User: An isoleucine on a strand of my target, the bacterial [ribosomal protein bS18]-alanine N-acetyltransferase, sits against a cluster of aromatic side chains from my minibinder. What surrounds it?

Target: MLQANNYIIENFSERHLAAVIEIEEISNPTPWKEQTFKNILSSRTLSFVIISGQNVIGFCIASKVADECHLQNISVTASFRKQGIGKYILDTLIKRCALYELQNIILEVRESNKGAQEFYRKNNFNPIGKRKDYYKLGEQRESAVLMSLILP

Starting binder: MNKDKELEEAIKKIEKLKEKTEELVKEIIKEAVGDEEYEANFLLFVFKKAVNKIKRLKSLSKEEMEKYLKLKQEMFNALEKLEKLAVKVKRQ

Expert: All structures and outcomes here are computed, not measured. The binder's second helix lies across the target's strands, with Tyr38, Asn41, Phe42 and Phe45 around target Ile128. Farther along, binder Lys49 and Lys53 meet acidic side chains, and Asn52 and Arg56 reach loop backbone. Every edit is to the binder, and each variant is compared with the baseline, the best design so far.

User: What is the expected outcome of Val33→Asp, Phe45→His and Asn52→Ile?

Expert: Probably greatly diminished binding, with no reliable placement. Histidine may cover target Ile128 and Ile150 less well than phenylalanine, and isoleucine's side chain cannot hydrogen-bond to target Leu151. Binder Val33, in a loop, has no lasting contact to lose.

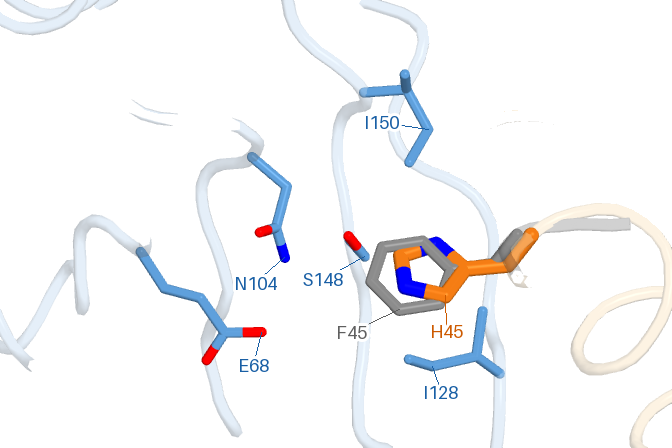
Phe45→His near target Ile128 and Ile150, with the old side chain gray, the new orange and target residues blue. The close-ups each come from a single predicted structure, whose polar contacts are dashed; a bond that most other predictions lack is treated as absent in the text.

User: Characterise the effect of Phe42→Ile, Phe45→Leu and Arg56→Lys.

Expert: Unfavourable: predicted binding suffers, and the docking is uncertain. Removing both rings may leave target Ile128 poorly covered, while lysine offers fewer hydrogen-bond donors than arginine.

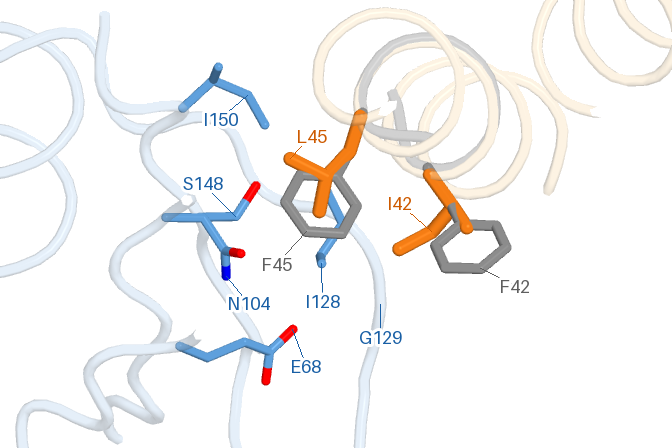
Phe45→Leu and Phe42→Ile, overlaid on the baseline pose, near target Ile128 and Ile150.

User: Would you expect Phe45→Asn with Lys48→Leu to destabilise the complex?

Expert: No, stability likely stays about the same, so the baseline stands. Asn45 hydrogen-bonds to target Ser148, and both new residues touch target Ile150. Binder Lys49 gains packing against target Asn104 but loses its salt bridge to Asp67. Gains and losses may cancel.

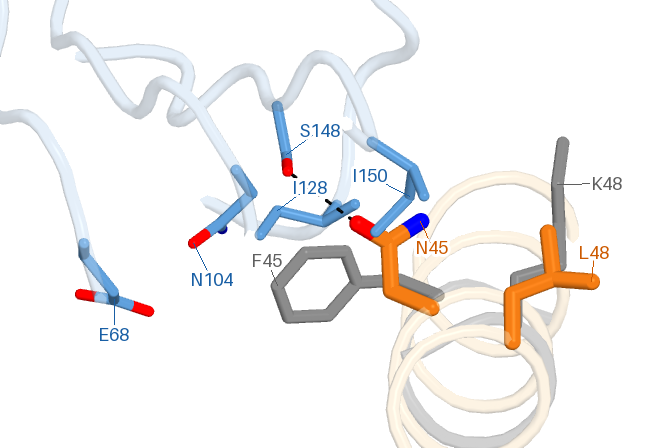
Phe45→Asn and Lys48→Leu beside target Ser148 and Ile150.

User: Do Asn41→Gln, Phe45→Tyr and Arg56→His damage the interface?

Expert: Yes, binding likely suffers badly, and no clear binding mode emerges. Glutamine may misplace the hydrogen bond to target Pro127, tyrosine may crowd the strands, and histidine may fall short of the loops.

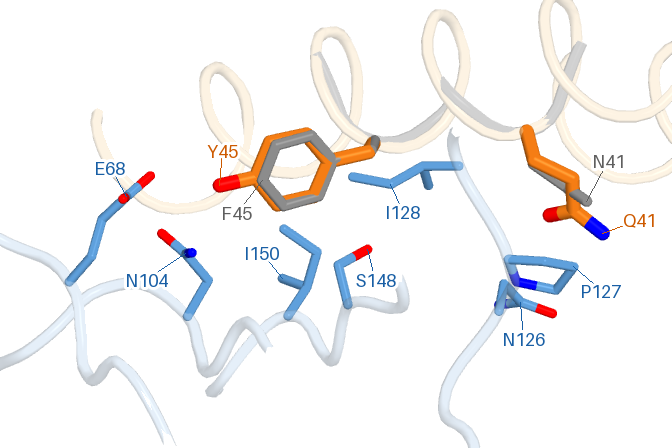
Phe45→Tyr and Asn41→Gln, overlaid on the baseline pose, near target Pro127 and Ile128.

User: Is Phe42→Tyr with Asn52→Leu bad news?

Expert: Yes, predicted binding falls sharply, leaving the binder's position unresolved. Leucine cannot keep the hydrogen bond to target Leu151, and tyrosine adds a hydroxyl near target Ile128. This variant cannot separate their effects.

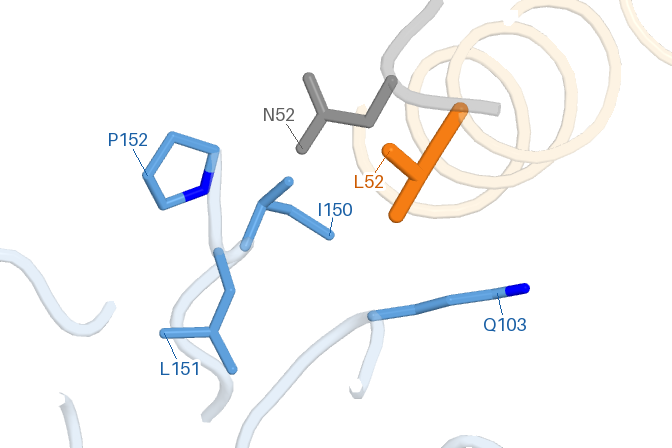
Asn52→Leu beside target Leu151 and Pro152.

User: Is the Tyr38→Asp, Lys53→Leu variant predicted to bind more strongly?

Expert: No, it appears far weaker and cannot be placed reliably. It removes both the ring lying over target Pro127 to Gly129 and a charge paired with target Asp67; either could matter.

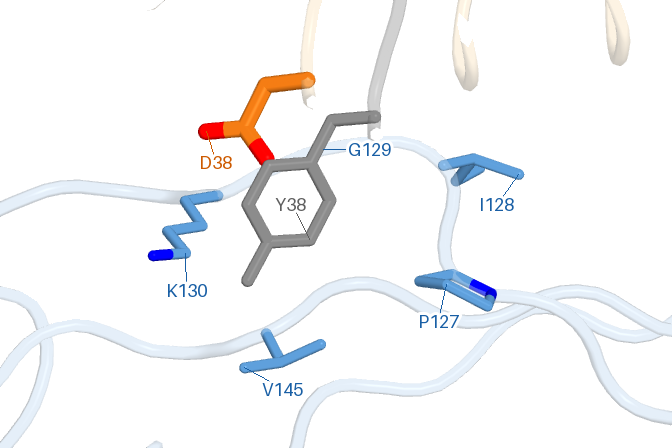
Tyr38→Asp near target Pro127, Ile128 and Gly129.

User: What should I expect from Asn41→Tyr and Lys48→Gln?

Expert: Probably improved binding, and both edits enter the baseline. Position 41 trades a backbone hydrogen bond to target Pro127 and contact with Ile128 for a ring against Asn126 and Pro127. Gln48 still touches target Ile150. Aromatic rings pair well with proline, a plausible explanation, though neither edit is isolated.

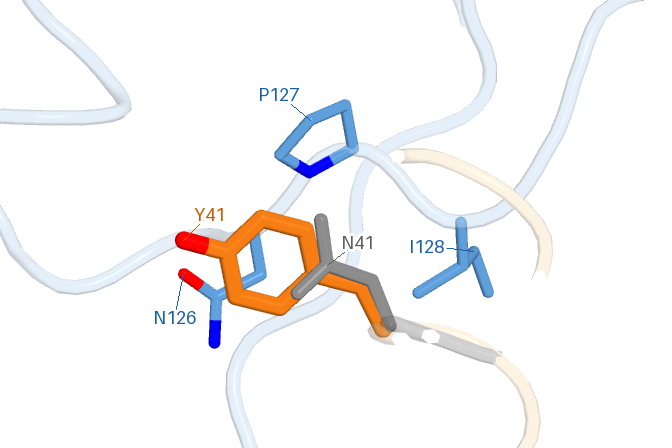
Asn41→Tyr beside target Asn126 and Pro127.

User: How would you characterise Glu37→Asp, Tyr41→Leu and Phe45→Leu?

Expert: Very unfavourable in the prediction, with no dependable arrangement. The shorter aspartate may miss the salt bridge to target Arg121, while two rings leave the strand surface.

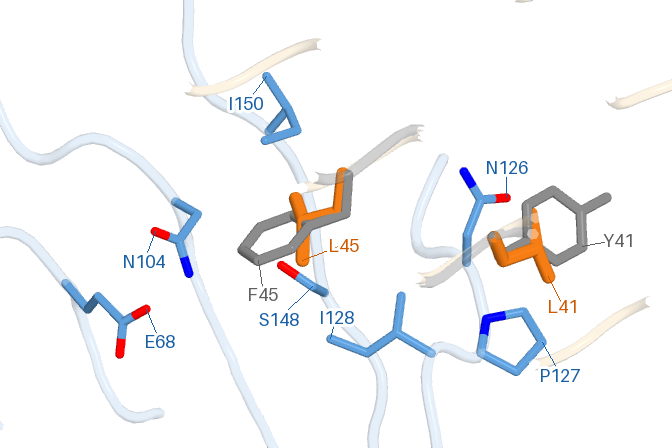
Phe45→Leu and Tyr41→Leu, overlaid on the baseline pose, near target Pro127 and Ile150.

User: Would Tyr41→Lys, Phe42→Tyr and Gln48→Asn destabilise the complex?

Expert: Yes, likely severely, and its geometry becomes uncertain. Lysine may replace the ring on target Pro127 poorly, and asparagine may not reach target Ile150.

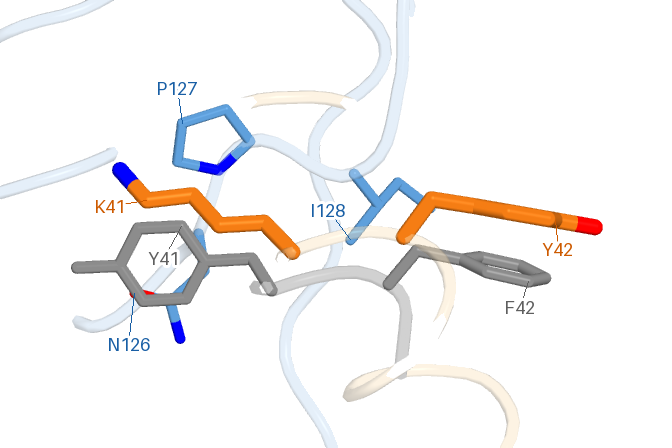
Phe42→Tyr and Tyr41→Lys near target Asn126, Pro127 and Ile128.

User: Can you tell whether Asn52→Ser and Arg56→Gly damage the interface?

Expert: Yes, binding likely suffers greatly. Ser52 hydrogen-bonds to target Gln103 instead of the Leu151 backbone, and glycine gives up the bond to target Glu101. This suggests that the backbone bonds anchor this end of the helix.

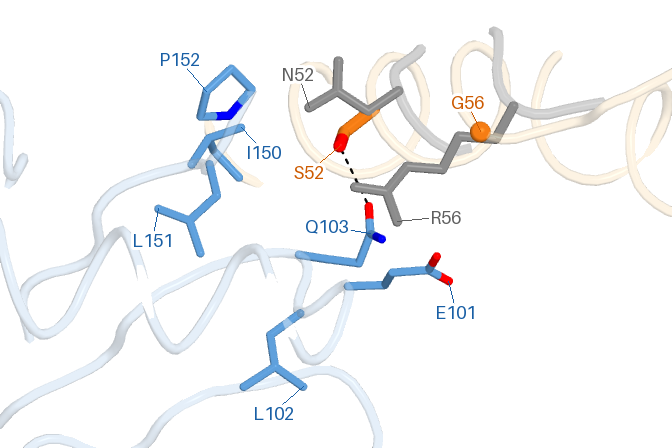
Asn52→Ser and Arg56→Gly near target Glu101, Gln103 and Leu151.

User: Are Tyr41→Gln and Arg56→Tyr bad news for binding?

Expert: Yes, modelled binding drops steeply, without a settled placement. Losing the ring on target Pro127 and arginine's bond to target Glu101 may loosen both ends.

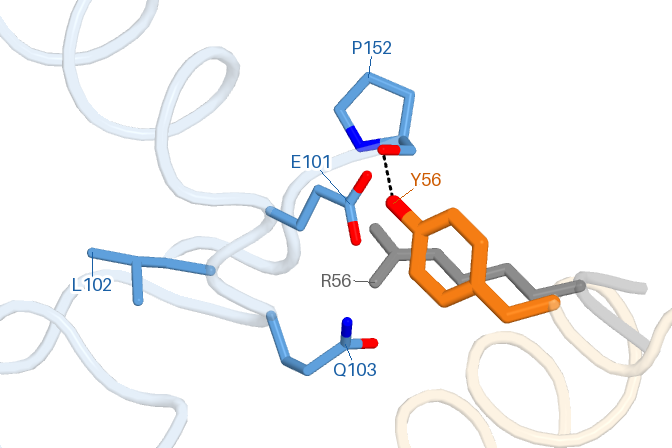
Arg56→Tyr near target Glu101 and Pro152.

User: Do Glu37→Phe, Tyr38→Leu and Lys49→Asn strengthen predicted binding?

Expert: No, it appears much weaker, and the fit is unresolved. The edits remove the charges paired with target Arg121, Asp67 and Glu68, plus the ring over Gly129, so several causes are possible.

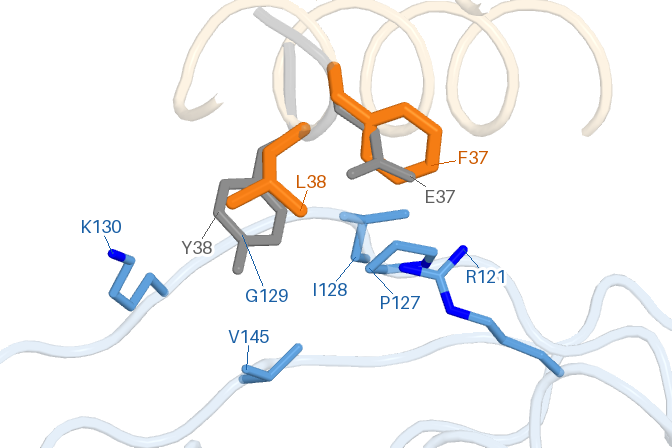
Tyr38→Leu and Glu37→Phe, overlaid on the baseline pose, near target Arg121 and Gly129.

User: What is the likely result of Glu37→Asn and Phe42→Val?

Expert: Probably much diminished binding, with no trustworthy docking. Neutral asparagine cannot form a salt bridge with target Arg121, and valine may be too small to cover target Ile128.

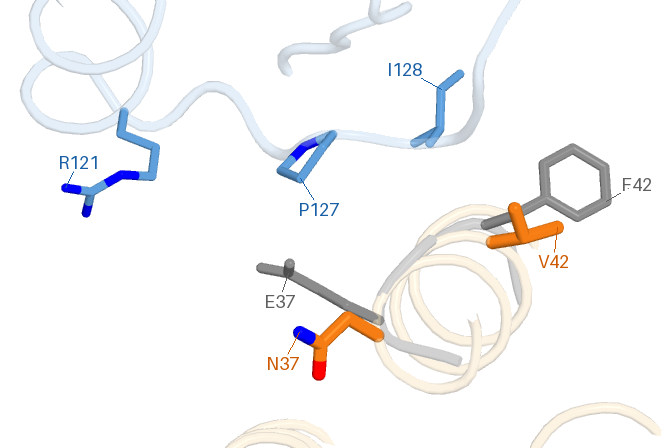
Phe42→Val and Glu37→Asn near target Ile128 and Arg121.

User: Characterise Tyr38→Phe with Phe45→Leu.

Expert: Favourable: predicted binding improves, and this becomes the baseline. Phe38 keeps target Pro127, Gly129 and Lys130 and adds Ile128. Leu45 lets go of target Ile128 and Ser148 but retains Asn104 and Ile150, while binder Lys49 gains packing against target Asn104. The helix may sit more snugly. Leu45 also occurs in two losing variants, so its neighbours seem to matter.

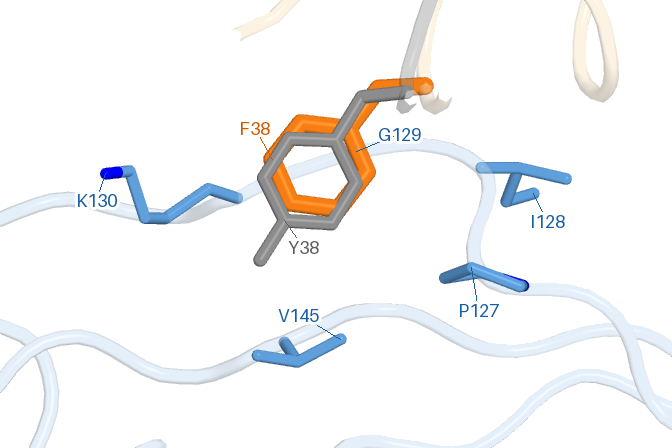
Tyr38→Phe beside target Pro127, Ile128, Gly129 and Lys130.

User: Would you expect Asp35→Asn and Leu45→Ile to destabilise the complex?

Expert: Yes, likely by a lot, with the binder's orientation in doubt. Binder Asp35 has no persistent target contact, though it may stabilise the helix's start. Isoleucine branches nearer the backbone and may fit target Asn104 and Ile150 poorly.

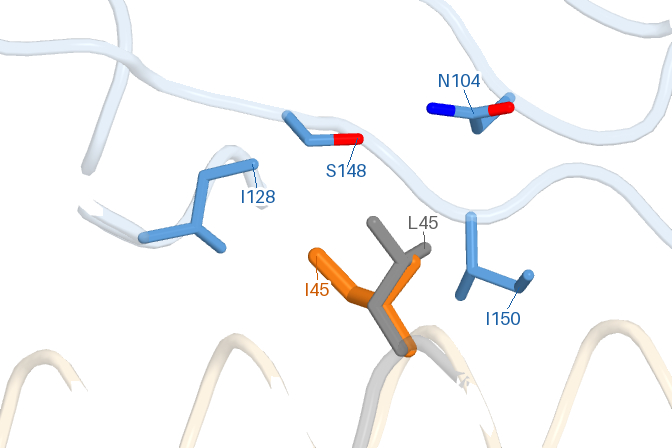
Leu45→Ile, overlaid on the baseline pose, near target Asn104 and Ile150.

User: Do Glu37→Trp and Arg56→Ile harm the interface?

Expert: Yes, binding likely suffers heavily, and no convincing complex emerges. These hydrophobic replacements cannot reproduce the salt bridge to target Arg121 or the backbone bonds to target Glu101 and Pro152.

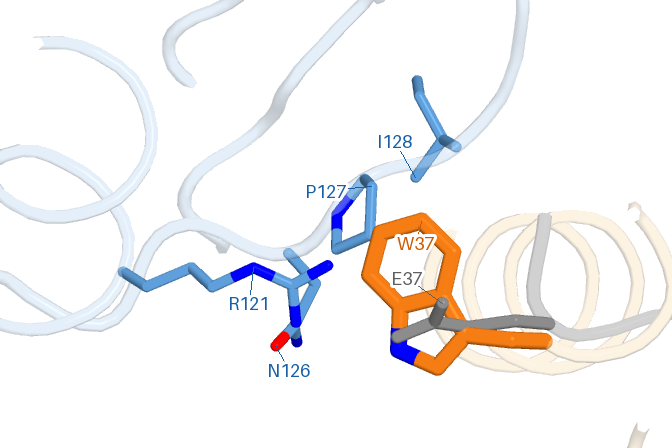
Glu37→Trp, overlaid on the baseline pose, near target Arg121 and Pro127.

User: Is Lys49→Leu with Arg56→Met bad news?

Expert: Yes, computed binding is far poorer. Leu49 rests against target Gln103, Asn104 and Ile150 but loses the salt bridges to Asp67 and Glu68 and the hydrogen bond to Asn104. Met56 touches target Glu101 without arginine's hydrogen bonds. Packing apparently cannot replace these polar links.

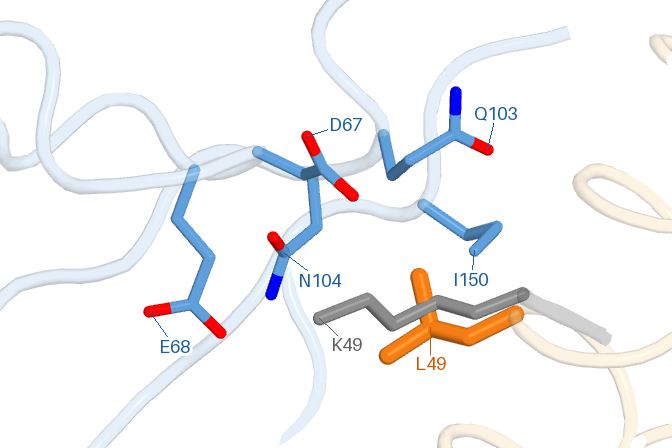
Lys49→Leu near target Asp67, Glu68 and Asn104.

User: Is the Phe42→Tyr, Met65→Lys, Leu69→Glu variant predicted to bind more strongly?

Expert: Yes, it appears stronger and becomes the baseline. Tyr42 lies against target Ile128 as phenylalanine does, and binder Lys65 and Glu69, on the third helix, make no lasting target contact, so contacts don't explain the gain. Opposite charges one turn apart might stabilise that helix. Tyr42 also appears in two losing variants and cannot be credited alone.

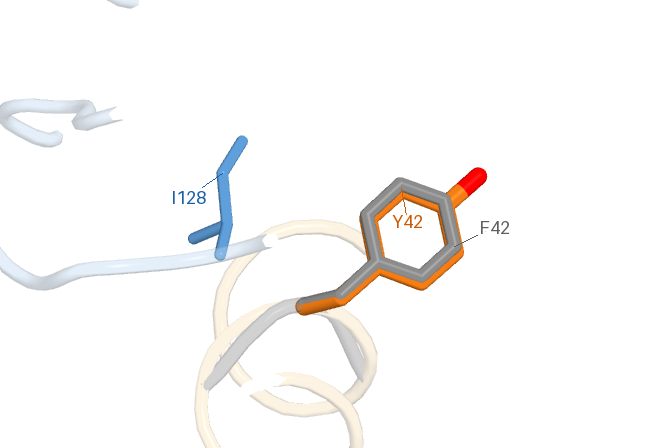
Phe42→Tyr beside target Ile128.

User: Which design is best overall, and what does this target want?

Expert: This baseline is best, with predicted binding far better than the start. It carries Tyr38→Phe, Asn41→Tyr, Phe42→Tyr, Phe45→Leu, Lys48→Gln, Met65→Lys and Leu69→Glu.

Final binder: MNKDKELEEAIKKIEKLKEKTEELVKEIIKEAVGDEEFEAYYLLLVFQKAVNKIKRLKSLSKEEKEKYEKLKQEMFNALEKLEKLAVKVKRQ

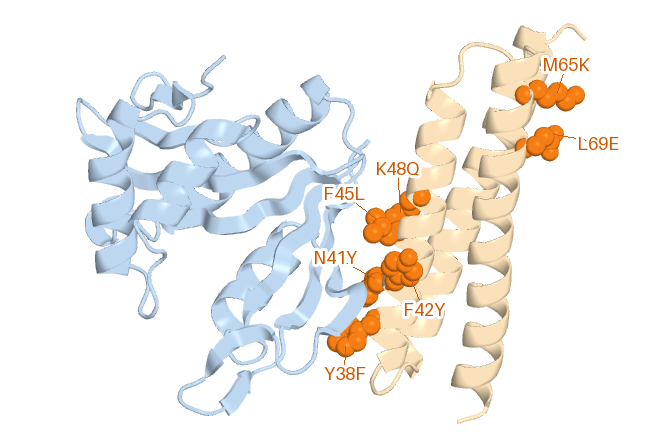
The final complex, with the target pale blue, the binder pale orange and side chains that differ from the start as orange spheres.

The predictions favour a helix with a hydrophobic middle between polar anchors. Binder positions 38, 41 and 42 suit aromatic rings over target Asn126 to Lys130. Leucine at 45 and glutamine at 48 cover target Ile150, and 45 need not be aromatic.

At one end, binder Glu37 pairs with target Arg121. At the other, binder Lys49 pairs with target Asp67 and Glu68, binder Lys53 shares that aspartate, and binder Asn52 and Arg56 hydrogen-bond to loop backbone.

The predictions disfavour shortening these anchors, making them hydrophobic, or removing the rings at 38, 41 and 42. Because every variant combines edits, this overall pattern is better supported than any single position's contribution.